The starting design was a 66-residue helical minibinder set against the antirestriction protein ArdA from Cytophagales, or possibly one domain of it.

Target sequence: MNLKAKCSETATMSSYLTILELIARVRLGKEVEQWLSYVQEAESAFIRWLSIGKDKNQFIVTYFESFDEGDEGFHDVHEFSVLDPEDAPYGTGYEFDSVEEALAFATEAYGASIDKFVAGGMIYTEYAKHFLHPPM

Starting binder: MRRVDGPNFTPEQRRRIDELAQLGIDQGWTLAEARRYLRREVPDPAEAKAIQDLFHYQLYLAARAQ

Predicted complex (target, then binder):
């Protein structure tokens, strides 16, 4: 692999938080995010993803289903429209007393993996990776 | 498990959201056209996002019914 191609692949790789980084960030009120899955329908595709954050000493797991509106030059998942806006226009949120409870809920309810969280705002790196290596 | 409520729009805001999403449907906007309109005409980012989401969802439901 030449240096140019290697740099391009590196730019699309996700930087997953260690478990210690994950817990520390969330306790400090810094958001973390995780790509859960990609759902393909005939003419539409959706991204299932979630975030964990802190508000008023409660830890909030927020679940999103976003339309895949991206292309080679547009990877900003946060800008994508949210599916079913009447019930959850800003995602579906649940609050917990501890980081441990929030993480357990994310795993049990949504199939999250403890070792695949990225820093808040970095979900686009998962989208870029998916775009290069689609599940088909 | 304790559900967290989303942002509260006033009834006037909700009516405006519904009306502008429907305008986009009635005018046959693409998503790009809708985003351009909302960036120009709707100063509140939360309201603009709500309109975009509703418009896109209505397009999705219409496509799905075929």
């Amino acid at each position: 692999m030449n240096l140019k191609a290697k740099c391009s692949e590196t730019a699309t790789m996700s930087s997953y938080l260690t478990i210690l980084e994950l817990i520390a960030r969330v306790r400090l009120g810094k958001e973390v995010e995780q790509w859960l899955s990609y759902v393909q329908e005939a003419e539409s595709a959706f991204i299932r993803w979630l975030s964990i954050g802190k508000d008023k000493n409660q830890f909030i797991v927020t679940y999103f289903e976003s339309f895949d509106e991206g292309d080679e030059g547009f990877h900003d998942v946060h800008e994508f429209s949210v599916l079913d806006p009447e019930d959850a226009p800003y995602g579906t949120g649940y609050e917990f007393d501890s980081v441990e409870e929030a993480l357990a809920f994310a795993t049990e309810a949504y199939g999250a993996s403890i070792d695949k969280f990225v820093a808040g705002g970095m979900i686009y790196t998962e989208y870029a990776k998916h775009f290069l290596h689609p599940p088909m | 498990m304790r559900r967290v409520d989303g942002p509260n729009f006033t009834p006037e805001q909700r009516r405006r959201i519904d009306e502008l999403a429907q305008l986009g449907i009635d005018q046959g906007w693409t998503l790009a056209e809708a985003r351009r309109y909302l960036r120009r005409e709707v100063p509140d980012p939360a309201e603009a996002k709500a309109i975009q989401d509703l418009f896109h969802y209505q397009l999705y439901l219409a496509a799905r019914a075929q």

The binder's N-terminal loop ran along a target strand, with Arg2 and Val4 forming backbone hydrogen bonds to the target's Glu95 and Gly93. Its third helix lay across the target's 79–90 segment and reached Phe67, while Arg35 of its second helix paired with the target's Glu69. All structures and outcomes described here were computed from models of the interface, not measured.

Each round made one swap in the template, the best design so far. The first, Arg3Lys, changed a loop residue resting on the target's Tyr94. The predicted complex was no different in tightness from the template's. Lysine kept the contact, probably because it offers a similar aliphatic stem.

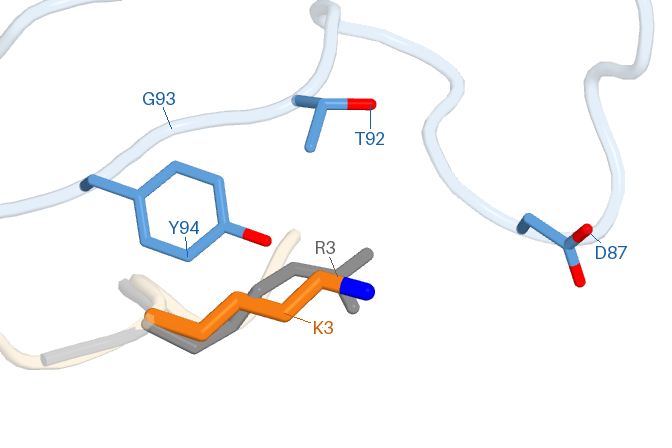
Arg3Lys near the target's Tyr94, with the old side chain gray, the new one orange and target residues blue. Here and below, any dashes link polar atoms that lie close in one sampled model; the text counts only contacts that most of the models share.

Asp53Arg replaced a third-helix residue that hydrogen-bonded to the backbone of the target's Val82 and touched both Val82 and Pro85. Affinity was expected to decrease. The variant could not be placed reliably, though arginine may be too long for a site so close to the target's backbone.

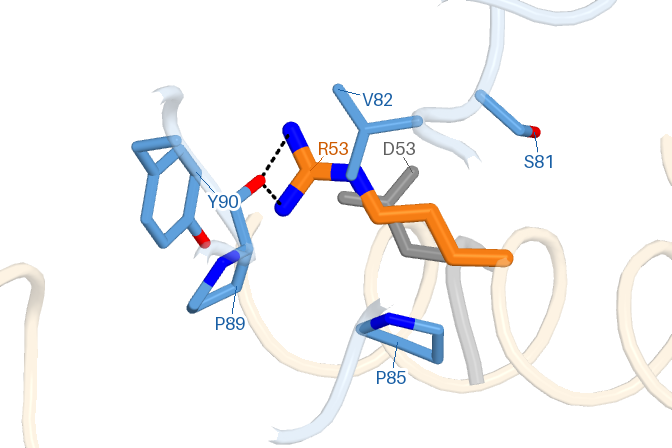
Asp53Arg beside the target's Val82 and Pro85.

Arg2Met altered the loop residue that lay against the target's Glu95 and paired with its backbone. The computed effect on binding was a reduction. No dependable arrangement of the complex emerged, leaving the cause unclear.

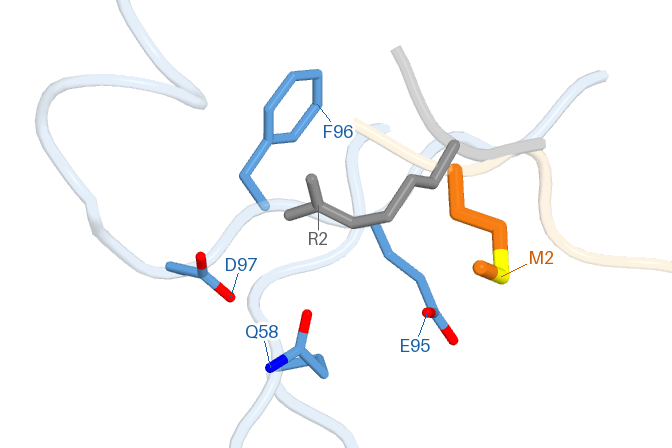
Arg2Met with the target's Gln58, Glu95 and Asp97.

Ala46Ile enlarged a third-helix residue whose backbone hydrogen-bonded to the target's Tyr90. The modelled complex was about as tight as before. Isoleucine kept the bond and leaned on the ring, but the binder's Phe9 lost its hold there, so the changes may have cancelled.

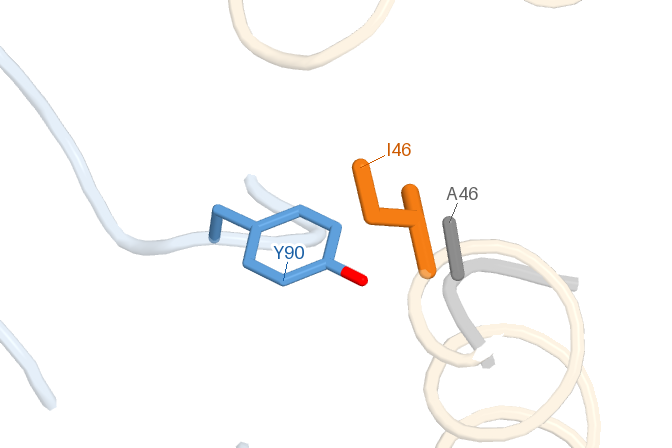
Ala46Ile next to the target's Tyr90.

Arg3Met returned to the arginine lying on the target's Tyr94. Predicted affinity fell. The model gave no trustworthy placement, and hence no contacts to explain the loss.

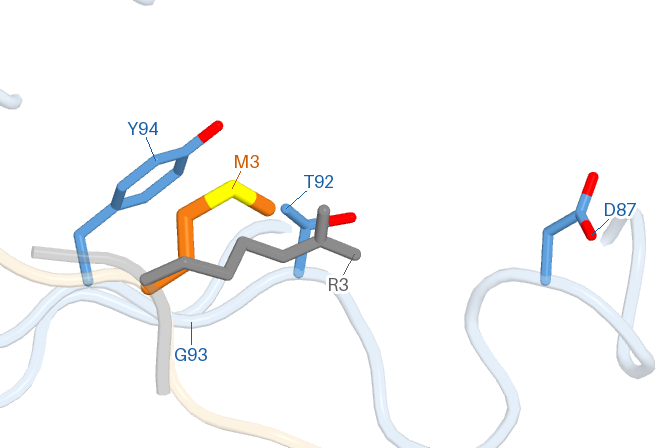
Arg3Met alongside the target's Thr92, Gly93 and Tyr94.

His56Arg replaced a third-helix histidine that touched the target's Phe67, Glu69 and Ser81 and hydrogen-bonded to the serine. The predicted effect was a large improvement, and the swap entered the template. Arginine still lay against Phe67 and Ser81 and now formed a salt bridge with Glu69, which the binder's Leu31 also came to touch. A long, flexible chain probably fitted this surface better than a short, rigid ring, although the round did not separate shape from charge.

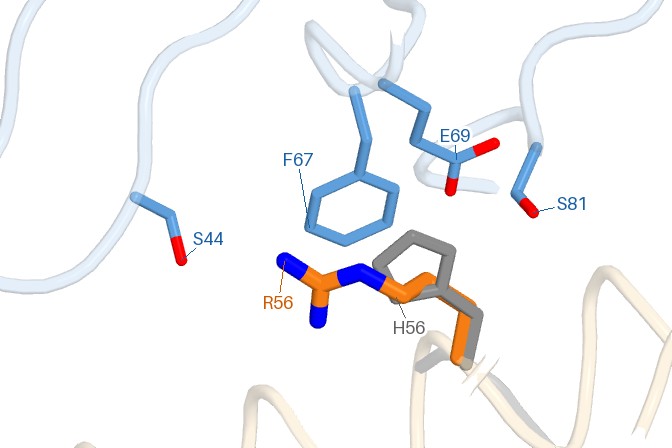
His56Arg among the target's Phe67, Glu69 and Ser81.

Asp53Asn removed the charge from the residue bonded to the backbone of the target's Val82. The complex was predicted to be tighter, and this swap was also carried forward. Asparagine kept the Val82 contacts and added a hydrogen bond to the backbone of the target's Pro89. Elsewhere, binder Arg14 paired with target Asp87 and binder Lys49 reached the backbone of target His78, while binder Arg35 lost its bond to target Glu79. An amide can donate hydrogen bonds to backbone carbonyls, as a carboxylate cannot, and it probably sat more easily beside this acidic loop.

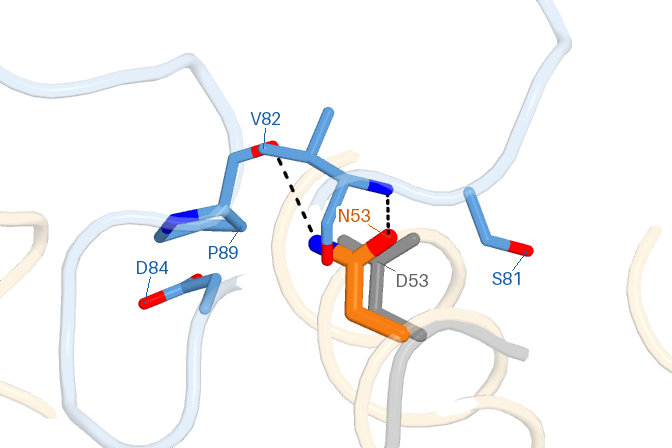
Asp53Asn with the target's Val82, Asp84 and Pro89.

Arg3Glu reversed the charge of a residue that now touched the target's Thr92 and Tyr94. Affinity was expected to stay put. Glutamate retained only the Tyr94 contact, suggesting that neither positive charge nor contact with Thr92 mattered much.

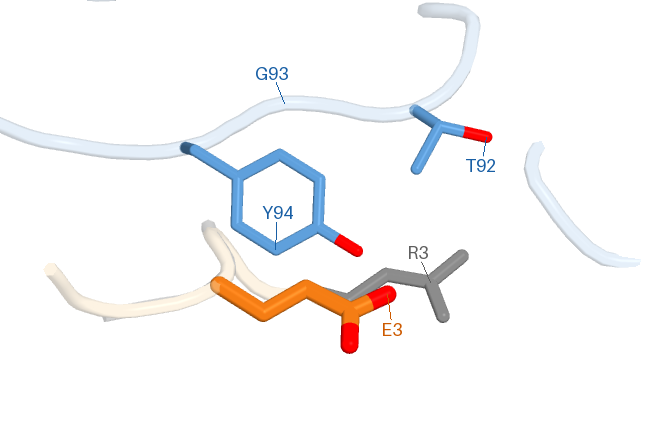
Arg3Glu beside the target's Thr92 and Tyr94.

Arg56Tyr put an aromatic ring in place of the arginine that lay on the target's Phe67 and Ser81 and paired with Glu69. The computed effect was a large reduction in binding. No reliable structure resulted, but a bulky, rigid ring plausibly could not follow the path of the flexible chain.

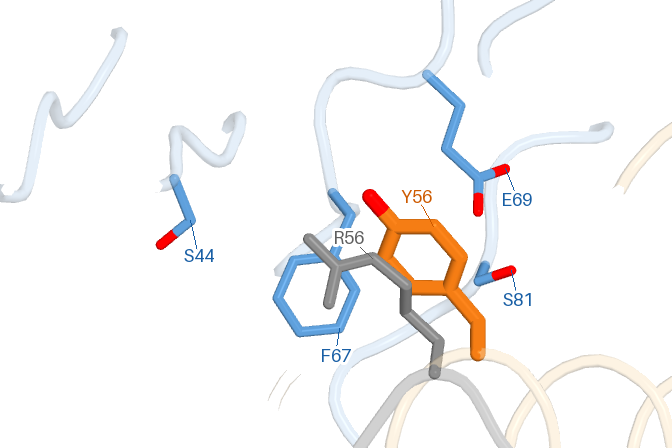
Arg56Tyr amid the target's Ser44, Phe67, Glu69 and Ser81.

Arg56Ile exchanged the same arginine, with the same contacts, for a branched hydrocarbon. The modelled complex was looser than the template's. Isoleucine still touched the target's Phe67 and Ser81 but could not pair with Glu69. The binder's Arg35 shifted from target Glu69 to Glu79, and its Arg14 parted from target Asp87. A short side chain branched near the backbone may have fitted poorly and unsettled the wider interface.

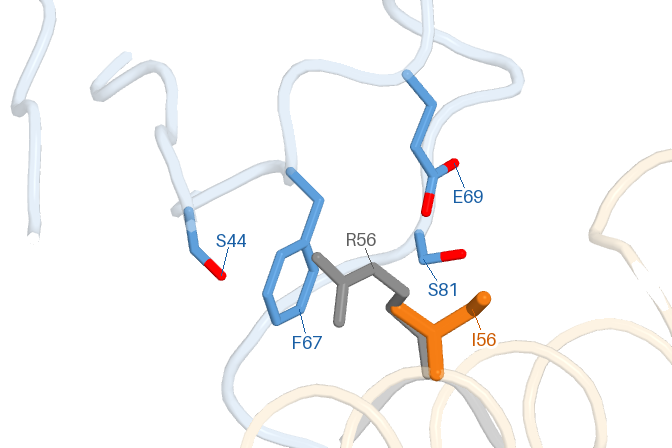
Arg56Ile near the target's Phe67, Glu69 and Ser81.

Ala46Trp replaced an alanine that by now both touched the target's Tyr90 and bonded to it through its backbone. Predicted affinity held steady. Tryptophan rested on Tyr90, but the hydrogen bond disappeared, as did the bridge from binder Arg14 to target Asp87. The larger surface may have done no more than repay those losses.

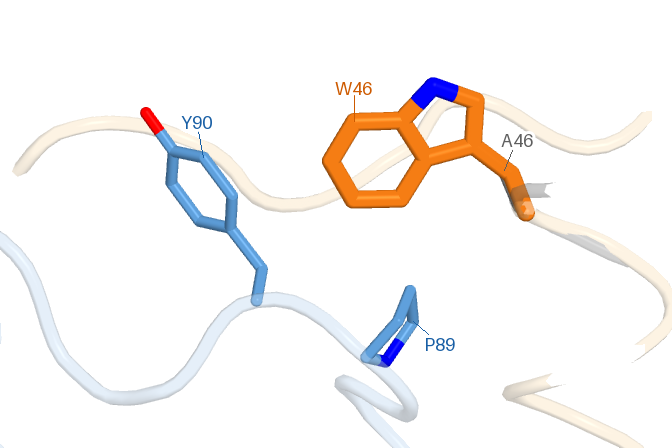
Ala46Trp with the target's Pro89 and Tyr90.

Arg3Pro constrained the loop where arginine met the target's Thr92 and Tyr94. The computed effect was neutral. Proline still touched Tyr94, and its lack of a backbone NH was probably tolerable because the neighbouring residues did the strand pairing.

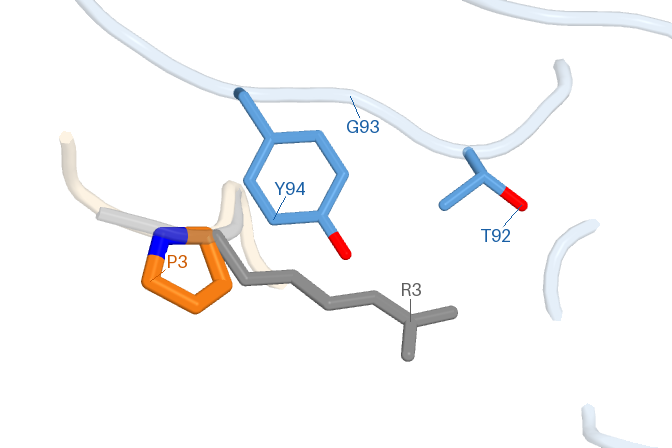
Arg3Pro along the target's Thr92, Gly93 and Tyr94.

Leu31Ile moved the branch point of a second-helix side chain that touched the target's Glu69. The complex was predicted to be tighter, and the variant became the template. Isoleucine touched the same glutamate, while binder Tyr60 lost contact with target Leu83. These contacts did not explain the gain.

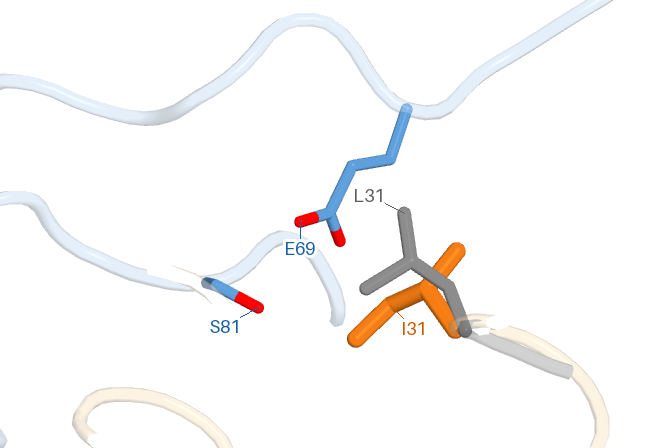
Leu31Ile near the target's Glu69 and Ser81.

Lys49Tyr replaced a third-helix lysine that hydrogen-bonded to the target's backbone at His78 and Phe80. Affinity was expected to drop. Tyrosine kept the Phe80 bond and leaned on the target's Tyr90, but gave up His78. The binder also lost contacts from Pro45 and Ala46 to Tyr90, and the packing of its Asn53 on target Val82. Lysine's slim ammonium tip probably bridged the carbonyls better, and the ring may have crowded its neighbours.

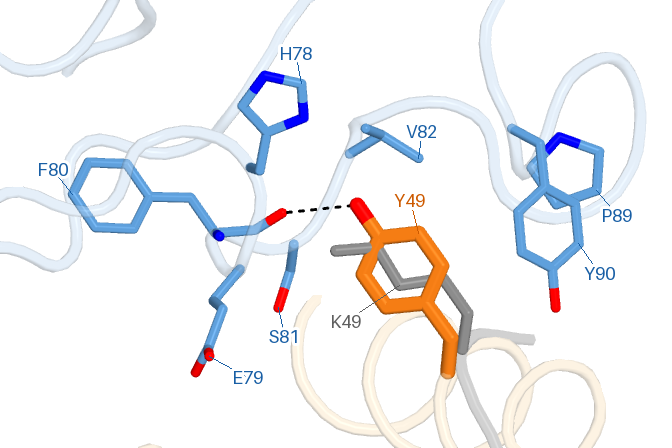
Lys49Tyr among the target's His78, Phe80 and Tyr90.

Arg2Val removed an arginine that, besides pairing with the backbone of the target's Glu95, now hydrogen-bonded to target Gln58 and formed salt bridges with Glu95 and Asp97. The predicted effect on binding was neutral. Valine kept only the backbone bond, so the side-chain links appeared dispensable. Its preference for extended conformations may explain why it was tolerated where methionine, in an earlier template, was not.

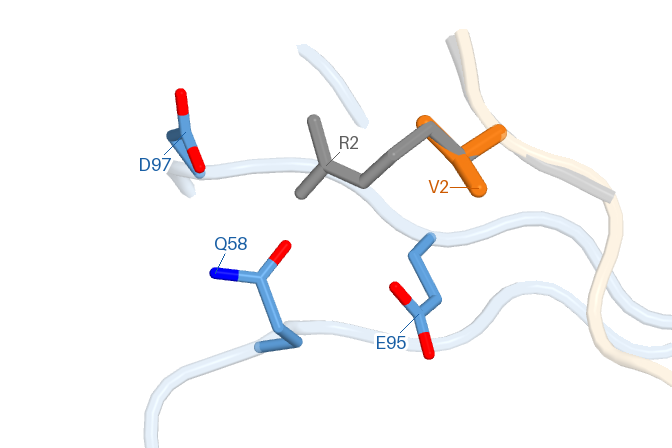
Arg2Val beside the target's Gln58, Glu95 and Asp97.

Arg56Met substituted an uncharged, unbranched chain for the arginine spanning the target's Phe67, Ser81 and Glu69. The modelled complex was about as tight as the template's. Methionine lay against Phe67 and Ser81 without any salt bridge. Set beside histidine, tyrosine and isoleucine, this suggested that length and flexibility counted for more than charge.

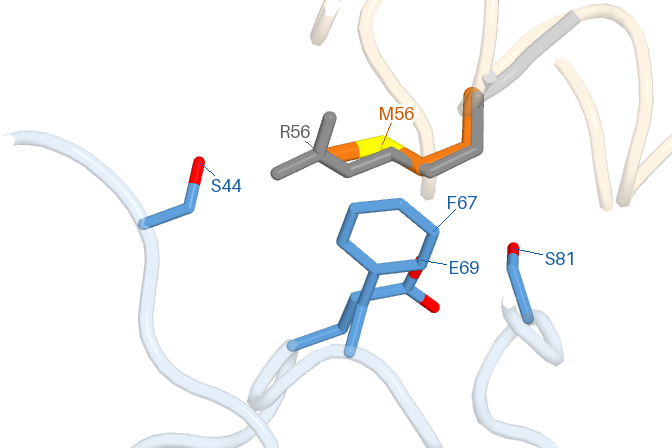
Arg56Met with the target's Phe67, Glu69 and Ser81.

Met1Gln placed a polar residue where methionine nestled among the target's Tyr94, Phe96 and Phe105. Computed affinity was essentially unchanged. Glutamine touched the same rings, perhaps because a chain of similar length was enough.

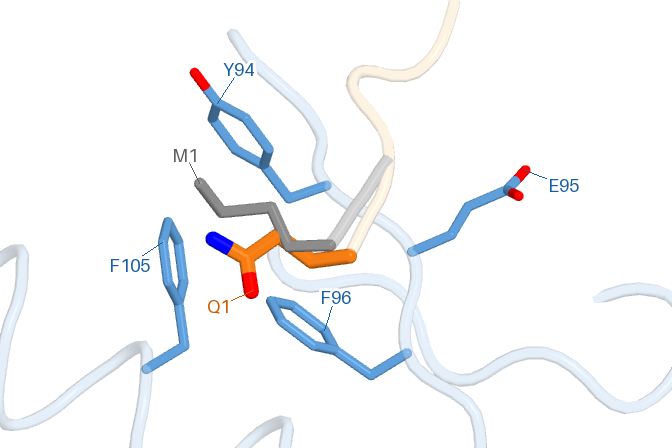
Met1Gln among the target's Tyr94, Phe96 and Phe105.

The best design was His56Arg + Asp53Asn + Leu31Ile. Its interface was modelled with confidence, and it was predicted to bind far better than the starting design.

Final binder: MRRVDGPNFTPEQRRRIDELAQLGIDQGWTIAEARRYLRREVPDPAEAKAIQNLFRYQLYLAARAQ

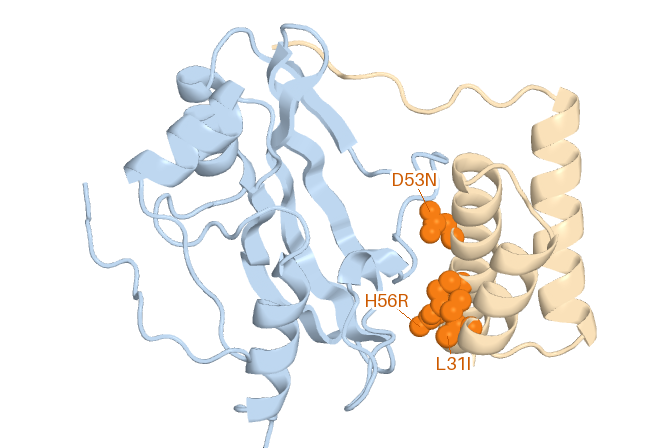
The whole final complex, with the target pale blue, the binder pale orange and the side chains that differ from the start as orange spheres.

The predictions favored a binder whose third helix carried much of the interface. Position 56 called for a long, flexible side chain, arginine or methionine, across the target's Phe67 and Ser81. Position 53 suited a compact, neutral hydrogen-bond donor, and position 49 a lysine, both reaching the target's backbone. The binder's Gln52, Tyr57, Tyr60 and Arg35 made further contacts but were never varied. On the second helix, isoleucine was preferred to leucine at 31, beside the target's Glu69.

The N-terminal loop appeared to rely mainly on backbone pairing with the target's strand, and no swap at binder positions 1 to 3, nor added bulk at 46, brought a predicted gain. The models argued against rings or isoleucine at 56, aspartate or arginine at 53, tyrosine at 49, and methionine at 2 or 3.